User: Which surface of the target does this nanobody cover?

The target is a CpXC domain-containing protein from Paenibacillus: MANAYKVRATCGSPSCAYAHPHDIIRAVNYESSYAMALMLNDIPSYMSCPSCGNDLHFYPFALIEELGT

The starting nanobody is: QVQLQESGGGLVQPGGSLRLSCAASGSVSRILMMGWYRQVPGKERELVATININGNTYFADSARGRFTISRGNAKNTVYLQMNNLKPEDTAVYYCWSVIYDGYIYETWGQGTQVTVSS

A model of the two together, with the target as the first chain:
């Protein structure tokens, strides 16, 4: 695998600066990270922002860390 | 901890059907979604299908329209119904789950072989 594919989370509230301190999951490819984010955003009531209690927003993220730019 | 056990793999002729099962045990109330990946030797694992705790589904393009995913009565079991199978569907199929236990993480089954051949 040449790329790092991840799911990350931030607080959905515009007044909250919370970002989850770790990558949620390292996915095998972009389609997997997209599908996982989509499915997690469908179930926000199962997870809450630890800072303010609002819903978390999940998004796919791709990073080429192996190239060292 | 969550453990996943696949079953239902085997040999099938092109155009045939096969149903895969995955049973979860352990901390199953913490599972947010389950699904299936597959891997052909020399290639990366690829997503096939997933279903979340609300029952919503996602399918890769290669599976859309031919495969369906469903949950069992206790919601600890997931099934992959594979129809109109093609030689290109030959792979090891892995059950996969996403768990929330203070953190979100994934677990994998050991895999079950599906071979589509005349």
């Amino acid at each position: 695998m040449a790329n790092a594919y991840k799911v990350r989370a931030t607080c959905g509230s515009p007044s909250c600066a919370y970002a989850h301190p770790h990558d949620i999951i390292r996915a095998v490819n972009y389609e997997s990270s997209y599908a996982m984010a989509l499915m997690l955003n469908d179930i926000p009531s199962y997870m809450s922002c630890p800072s303010c209690g609002n819903d978390l927003h999940f998004y796919p993220f791709a990073l080429i860390e192996e190239l060292g730019t | 901890q969550v453990q996943l056990q696949e079953s239902g793999g085997g040999l099938v002729q092109p155009g045939g059907s096969l149903r895969l099962s995955c049973a979860a045990s352990g901390s199953v109330s913490r599972i947010l979604m389950m699904g299936w990946y597959r891997q052909v030797p020399g290639k990366e694992r690829e997503l096939v299908a997933t279903i979340n705790i609300n029952g919503n589904t996602y399918f890769a393009d290669s599976a859309r329209g031919r495969f369906t995913i469903s949950r069992g009565n206790a919601k600890n079991t997931v099934y992959l119904q594979m129809n109109n199978l093609k030689p290109e569907d030959t792979a090891v199929y892995y059950c996969w789950s996403v768990i929330y236990d203070g953190y979100i993480y994934e677990t994998w089954g050991q895999g079950t072989q599906v071979t589509v051949s005349s």

Reply: It covers a helical stretch displaying the target's hydrophobic A35, M36, L38, M39 and L40, with acidic E31 and D42 at either end. A strand carrying I24, I25 and R26 and a loop carrying I43, Y46 and M47 complete the surface. The nanobody's CDR2 lies along the helical stretch, CDR1 reaches the loop, and CDR3 spans strand and loop. Numbering is sequential along each chain, with no antibody scheme.

All structures and outcomes here are computed, not measured, with binding judged by assessing predicted complexes. Each variant is built on the working design, the best so far, and compared with it.

User: What does N52I do in the binder's CDR2?

Reply: Predicted affinity is about the same, so the starting sequence remains the working design. N52 hydrogen-bonds to the target's D42 and M39 backbone, whereas isoleucine makes only nonpolar contact with M39 and I43. The pose shifts: binder Y37 leaves target S32, while binder R30 gains a hydrogen bond to the target's Y46 backbone. Gains and losses may cancel.

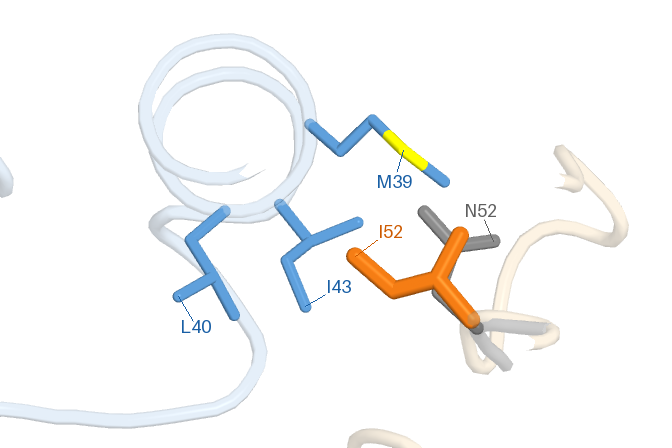
N52I near target M39, L40 and I43, with the old binder laid onto the new pose, the old side chain gray, the new one orange and target residues blue. Throughout, dashed lines are the polar contacts of just the one model drawn; the discussion ignores those that don't recur across predictions.

User: And E106R, in CDR3?

Reply: The modelled interface deteriorates sharply. E106 rests against the target's I25, but with arginine no reliable binding arrangement emerges. A long, positive side chain may be unwelcome near target R26, though that is an inference.

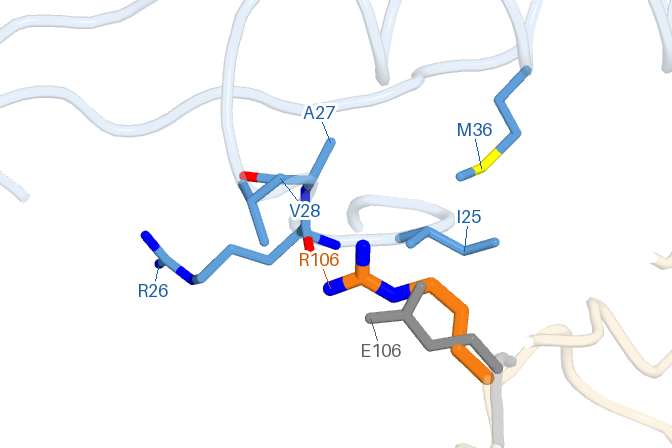
E106R laid onto the earlier design's pose, with target I25, R26, A27, V28 and M36.

User: What about N54Q in CDR2 together with V98R in CDR3?

Reply: The pair badly underperforms in silico. N54 hydrogen-bonds to the side chain and backbone of target D42, and V98 touches target I25. The variant cannot be placed with confidence. Burying arginine among hydrophobic residues could be costly, but neither change is isolated.

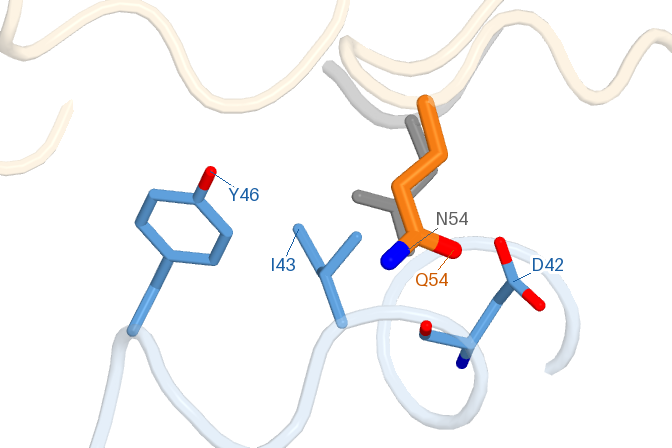
N54Q laid onto the earlier design's pose, with target D42, I43 and Y46.

User: How does M33D fare in CDR1?

Reply: It is expected to reduce affinity greatly. M33 lies against the target's M39 and L40, and with aspartate the predicted complex becomes uncertain. This nonpolar patch probably offers a charged group nothing in return for shedding water.

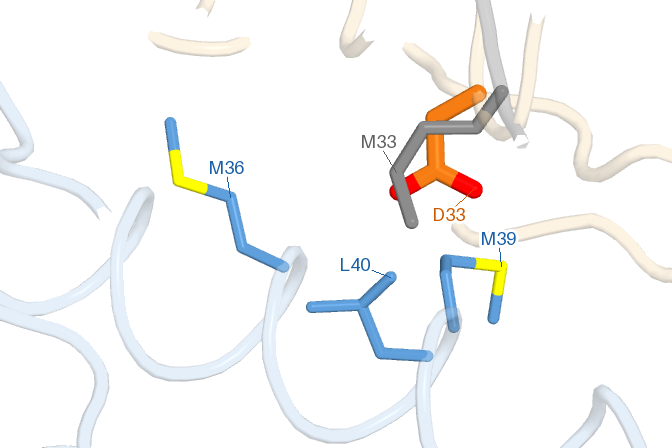
M33D with target M36, M39 and L40.

User: Suppose CDR2 takes both N52E and Y58F.

Reply: Predicted affinity is far lower, with no dependable pose. Glutamate would put a negative charge where N52 bonds to the target's acidic D42. Phenylalanine lacks the hydroxyl that Y58 offers target E31. Either change, or both, could be responsible.

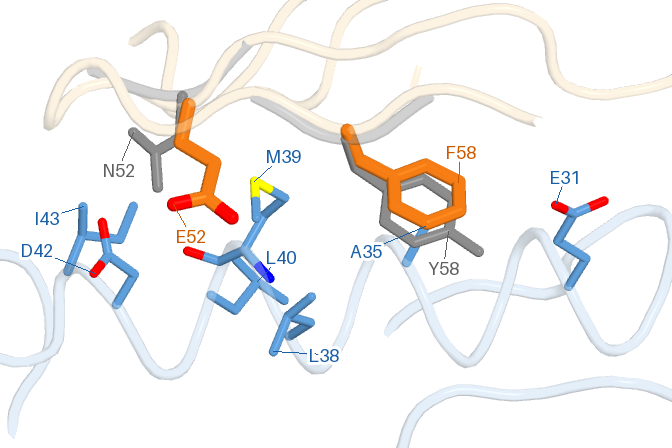
Y58F and N52E laid onto the earlier design's pose, with target E31, A35, L38, M39, L40, D42 and I43.

User: What happens with N54R and E106Q?

Reply: The modelled interface improves, and both changes enter the working design. R54 keeps asparagine's hydrogen bond to the target's D42 backbone and forms a salt bridge with its side chain. Q106 stays against target I25 and adds a hydrogen bond to the R26 backbone. Binder T50 loosens its contact with target M39. Both new interactions make chemical sense, but the credit cannot be divided.

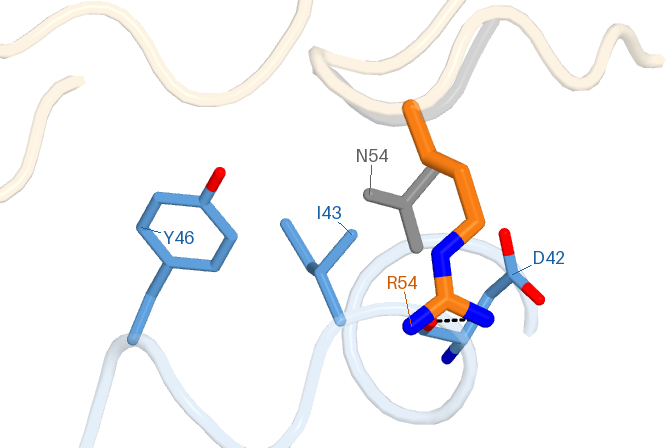
N54R with target D42, I43 and Y46.

User: How about N52Y?

Reply: This variant underperforms in silico by a wide margin and has no convincing placement on the target. Tyrosine can form hydrogen bonds, but its ring is probably too bulky for the spot asparagine occupies beside target M39 and D42.

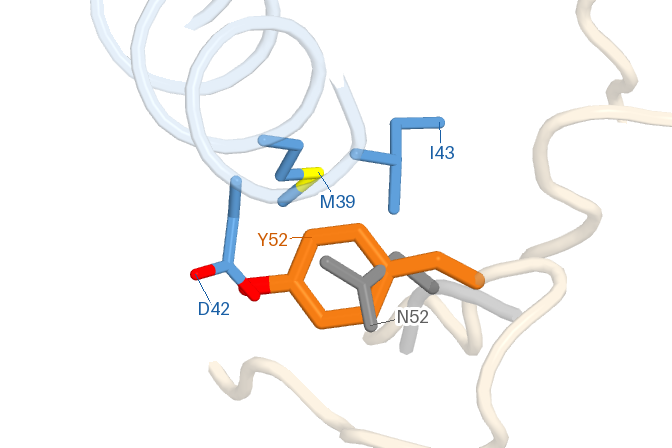
N52Y with target M39, D42 and I43.

User: And N52M?

Reply: Predicted affinity is much lower. Methionine still touches target M39 but forms none of asparagine's hydrogen bonds. Elsewhere, binder Y37 and Y58 lose their bonds to target S32 and E31. Isoleucine also gives up the bonds at position 52 and is tolerated in a shifted pose, so methionine's greater length may matter too.

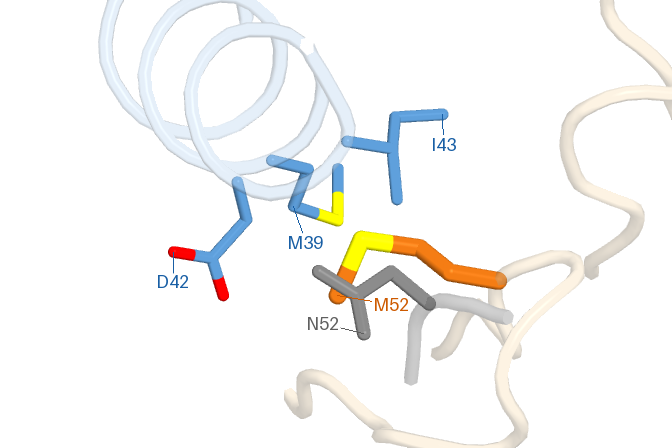
N52M with target M39, D42 and I43.

User: What does T50N do in CDR2?

Reply: The modelled interface holds steady, and the change is not kept. Threonine only grazes target M39, and asparagine just brushes A35 and M39, so little seems to be at stake.

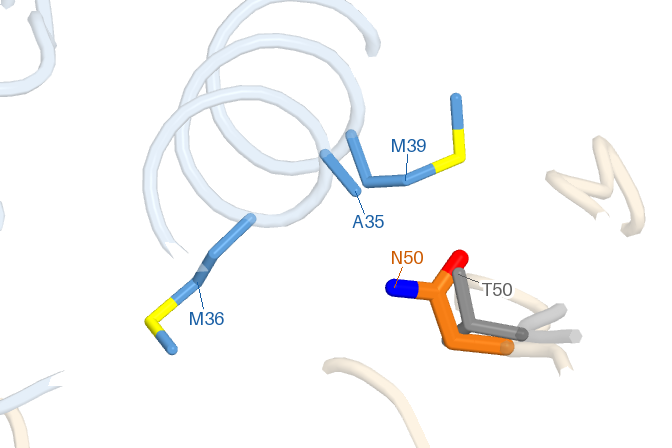
T50N with target A35, M36 and M39.

User: What is the effect of Y58S?

Reply: It is expected to reduce affinity. Y58 stretches across the target's E31, Y34, A35 and L38 and hydrogen-bonds to E31. Serine touches only M39. It retains a hydroxyl, but apparently lacks the reach and surface to cover this helix.

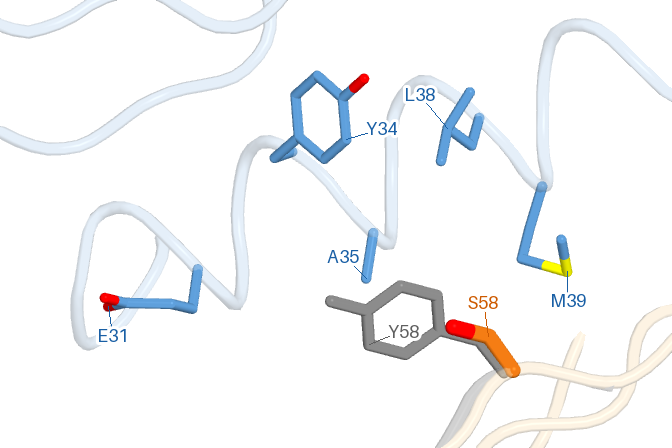
Y58S with target E31, Y34, A35, L38 and M39.

User: What about L32V in CDR1 with N56L in CDR2?

Reply: Together they leave predicted affinity about level, and neither is carried forward. The shorter V32 keeps target I43 but loses Y46 and M47. L56 gives up the hydrogen bond to target D42 while still touching it, and adds M39. New contacts elsewhere, including a bond from binder Y100 to the target's S48 backbone, may compensate.

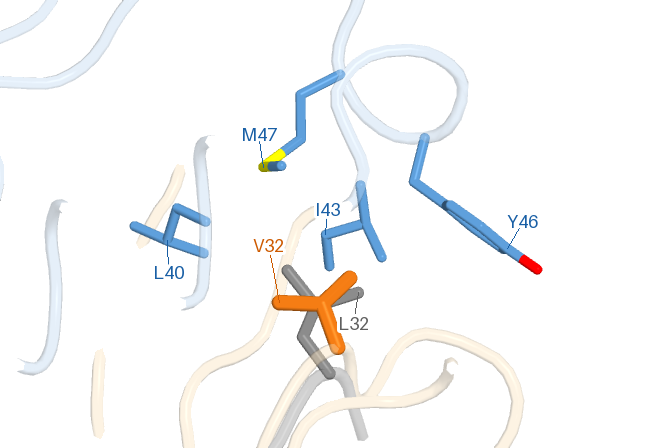
L32V with target L40, I43, Y46 and M47.

User: How does V98L fare?

Reply: It outperforms the working design in silico and is kept. Valine touches only target I25, whereas leucine also reaches M36 and L40, probably filling this hydrophobic space better. Nearby, binder Y100 gains a hydrogen bond to the target's Y46 backbone, and binder I104 loses touch with I25.

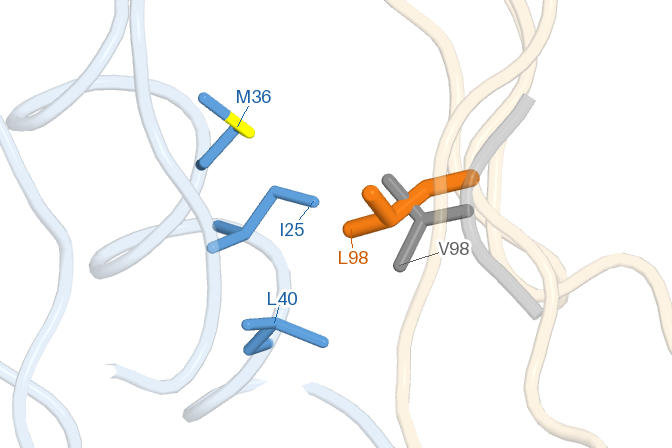
V98L with target I25, M36 and L40.

User: And Y58K?

Reply: The modelled interface deteriorates. Lysine could in principle pair with target E31, but it touches only A35 and M39, losing tyrosine's contacts with E31, Y34 and L38. Taken with serine, this suggests that the broad, hydroxyl-tipped ring is what suits the helix.

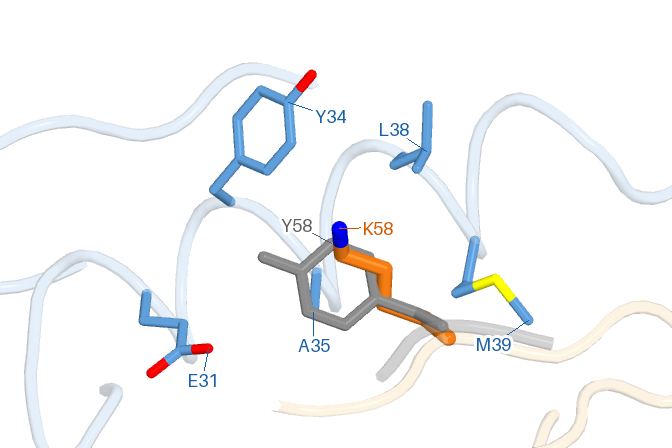
Y58K with target E31, Y34, A35, L38 and M39.

User: What does I104H do in CDR3?

Reply: It is expected to enhance affinity, and it joins the working design. Isoleucine now lies against target I24 and L40. Histidine keeps I24, trades L40 for Y46 and M47, and hydrogen-bonds to Y46. A ring that offers both surface and a polar partner plausibly suits this site, although binder Y100 loses its bond to the Y46 backbone and binder L98 leaves target M36.

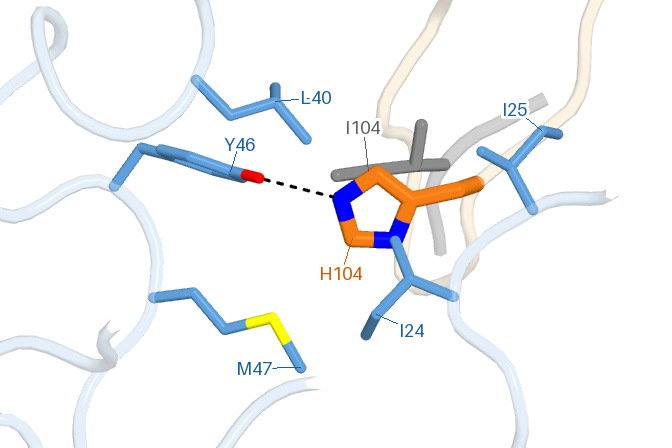
I104H with target I24, I25, L40, Y46 and M47.

User: What about V28T in the binder's CDR1?

Reply: Predicted affinity is essentially unchanged, so valine stays. Neither side chain makes lasting contact with the target, which probably explains why the added hydroxyl makes no difference.

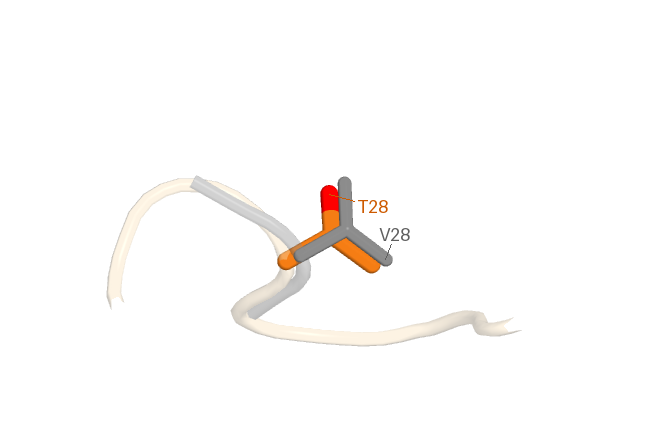
V28T, with no target residue close enough to be drawn.

User: And N56S?

Reply: It performs on a par in silico and is not adopted. Serine preserves asparagine's hydrogen bond to target D42, while its close contact moves from D42 to M39. Given the earlier variant containing leucine here, this position seems fairly permissive.

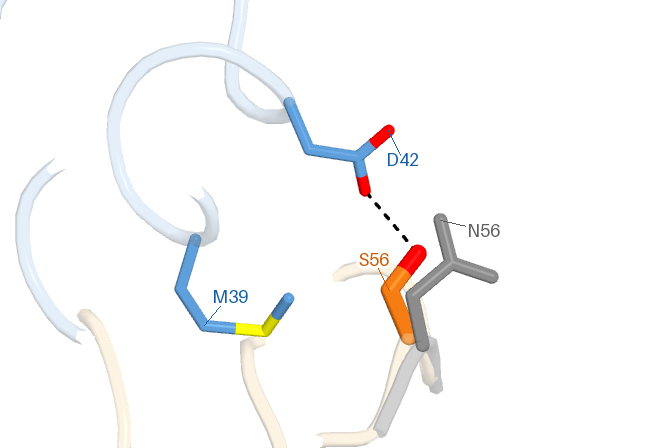
N56S with target M39 and D42.

User: What happens when M33L is combined with T57M in CDR2?

Reply: The modelled interface neither improves nor deteriorates appreciably, and the working design stands. Leucine keeps methionine's contacts with target M39 and L40 and adds M36. At position 57, both threonine and methionine only skim target M39.

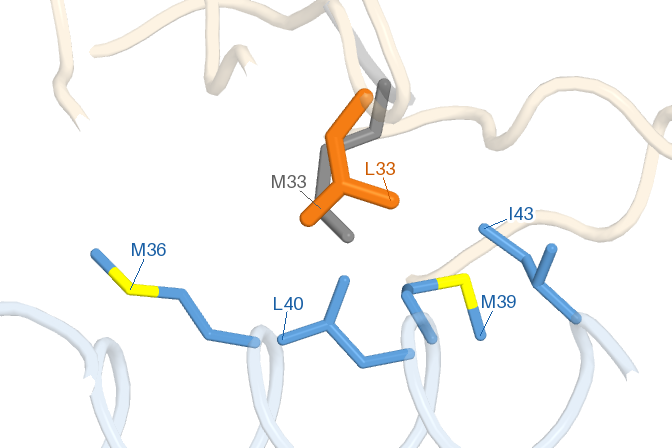
M33L with target M36, M39, L40 and I43.

User: And M33L by itself?

Reply: No real shift in affinity is expected, so methionine stays. Leucine again meets target M36, M39 and L40, and binder T50 settles against M39. Set beside the aspartate result, this suggests that nonpolar character matters more here than exact shape.

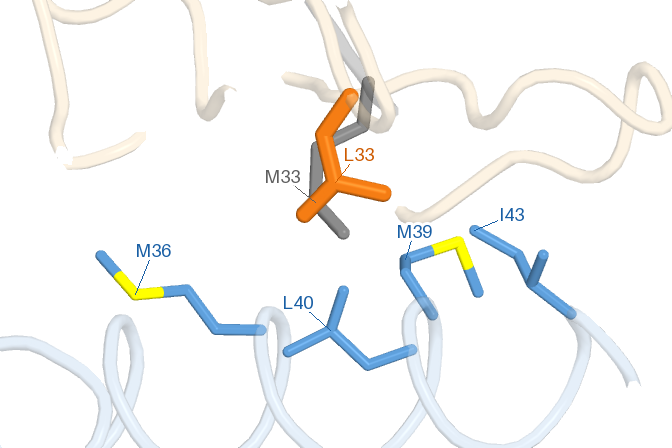
M33L with target M36, M39, L40 and I43.

User: What about T57M alone?

Reply: Predicted affinity stays about where it is, and the change is left out. Either side chain has only glancing contact with target M39, so methionine's extra length appears to go unused.

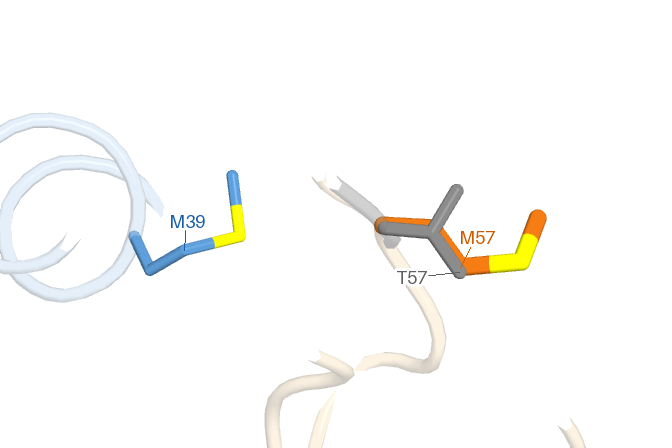
T57M with target M39.

User: Which design comes out best overall?

Reply: The one carrying N54R, V98L, I104H and E106Q. Its modelled interface is confident and its predicted affinity is far higher than at the start, though actual binding is unknown.

Its sequence is: QVQLQESGGGLVQPGGSLRLSCAASGSVSRILMMGWYRQVPGKERELVATINIRGNTYFADSARGRFTISRGNAKNTVYLQMNNLKPEDTAVYYCWSLIYDGYHYQTWGQGTQVTVSS

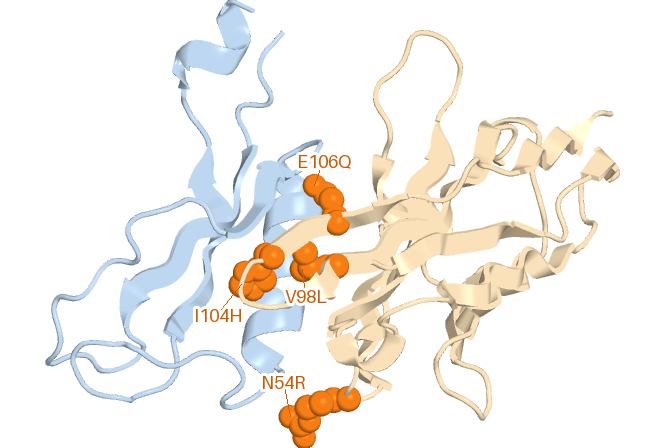
The whole final complex, with the target pale blue, the binder pale orange and the side chains that differ from the start as orange spheres.

User: So what does this target want from a binder?

Reply: The predictions favor nonpolar side chains over the hydrophobic centre, with well-placed polar groups around it. Methionine or leucine at binder position 33 covers target M39 and L40, and leucine at 98 reaches I25 and L40. Tyrosine at 58 spans the helix and bonds to E31, while histidine at 104 engages Y46. Binder Y37, W96 and Y100 also contact the target, but no variant tests them.

Around target D42, the predictions favor compact hydrogen-bond donors at binder positions 52 and 56, with arginine at 54. That arginine is supported only in combination with glutamine at 106, which bonds to the target's R26 backbone. Binder positions 28, 50 and 57 appear to matter little for the changes tried.

The predictions argue against aspartate at 33, tyrosine or methionine at 52, serine or lysine at 58, and arginine at 106. The pairs N54Q with V98R and N52E with Y58F are also best avoided, although the individual changes cannot be blamed separately.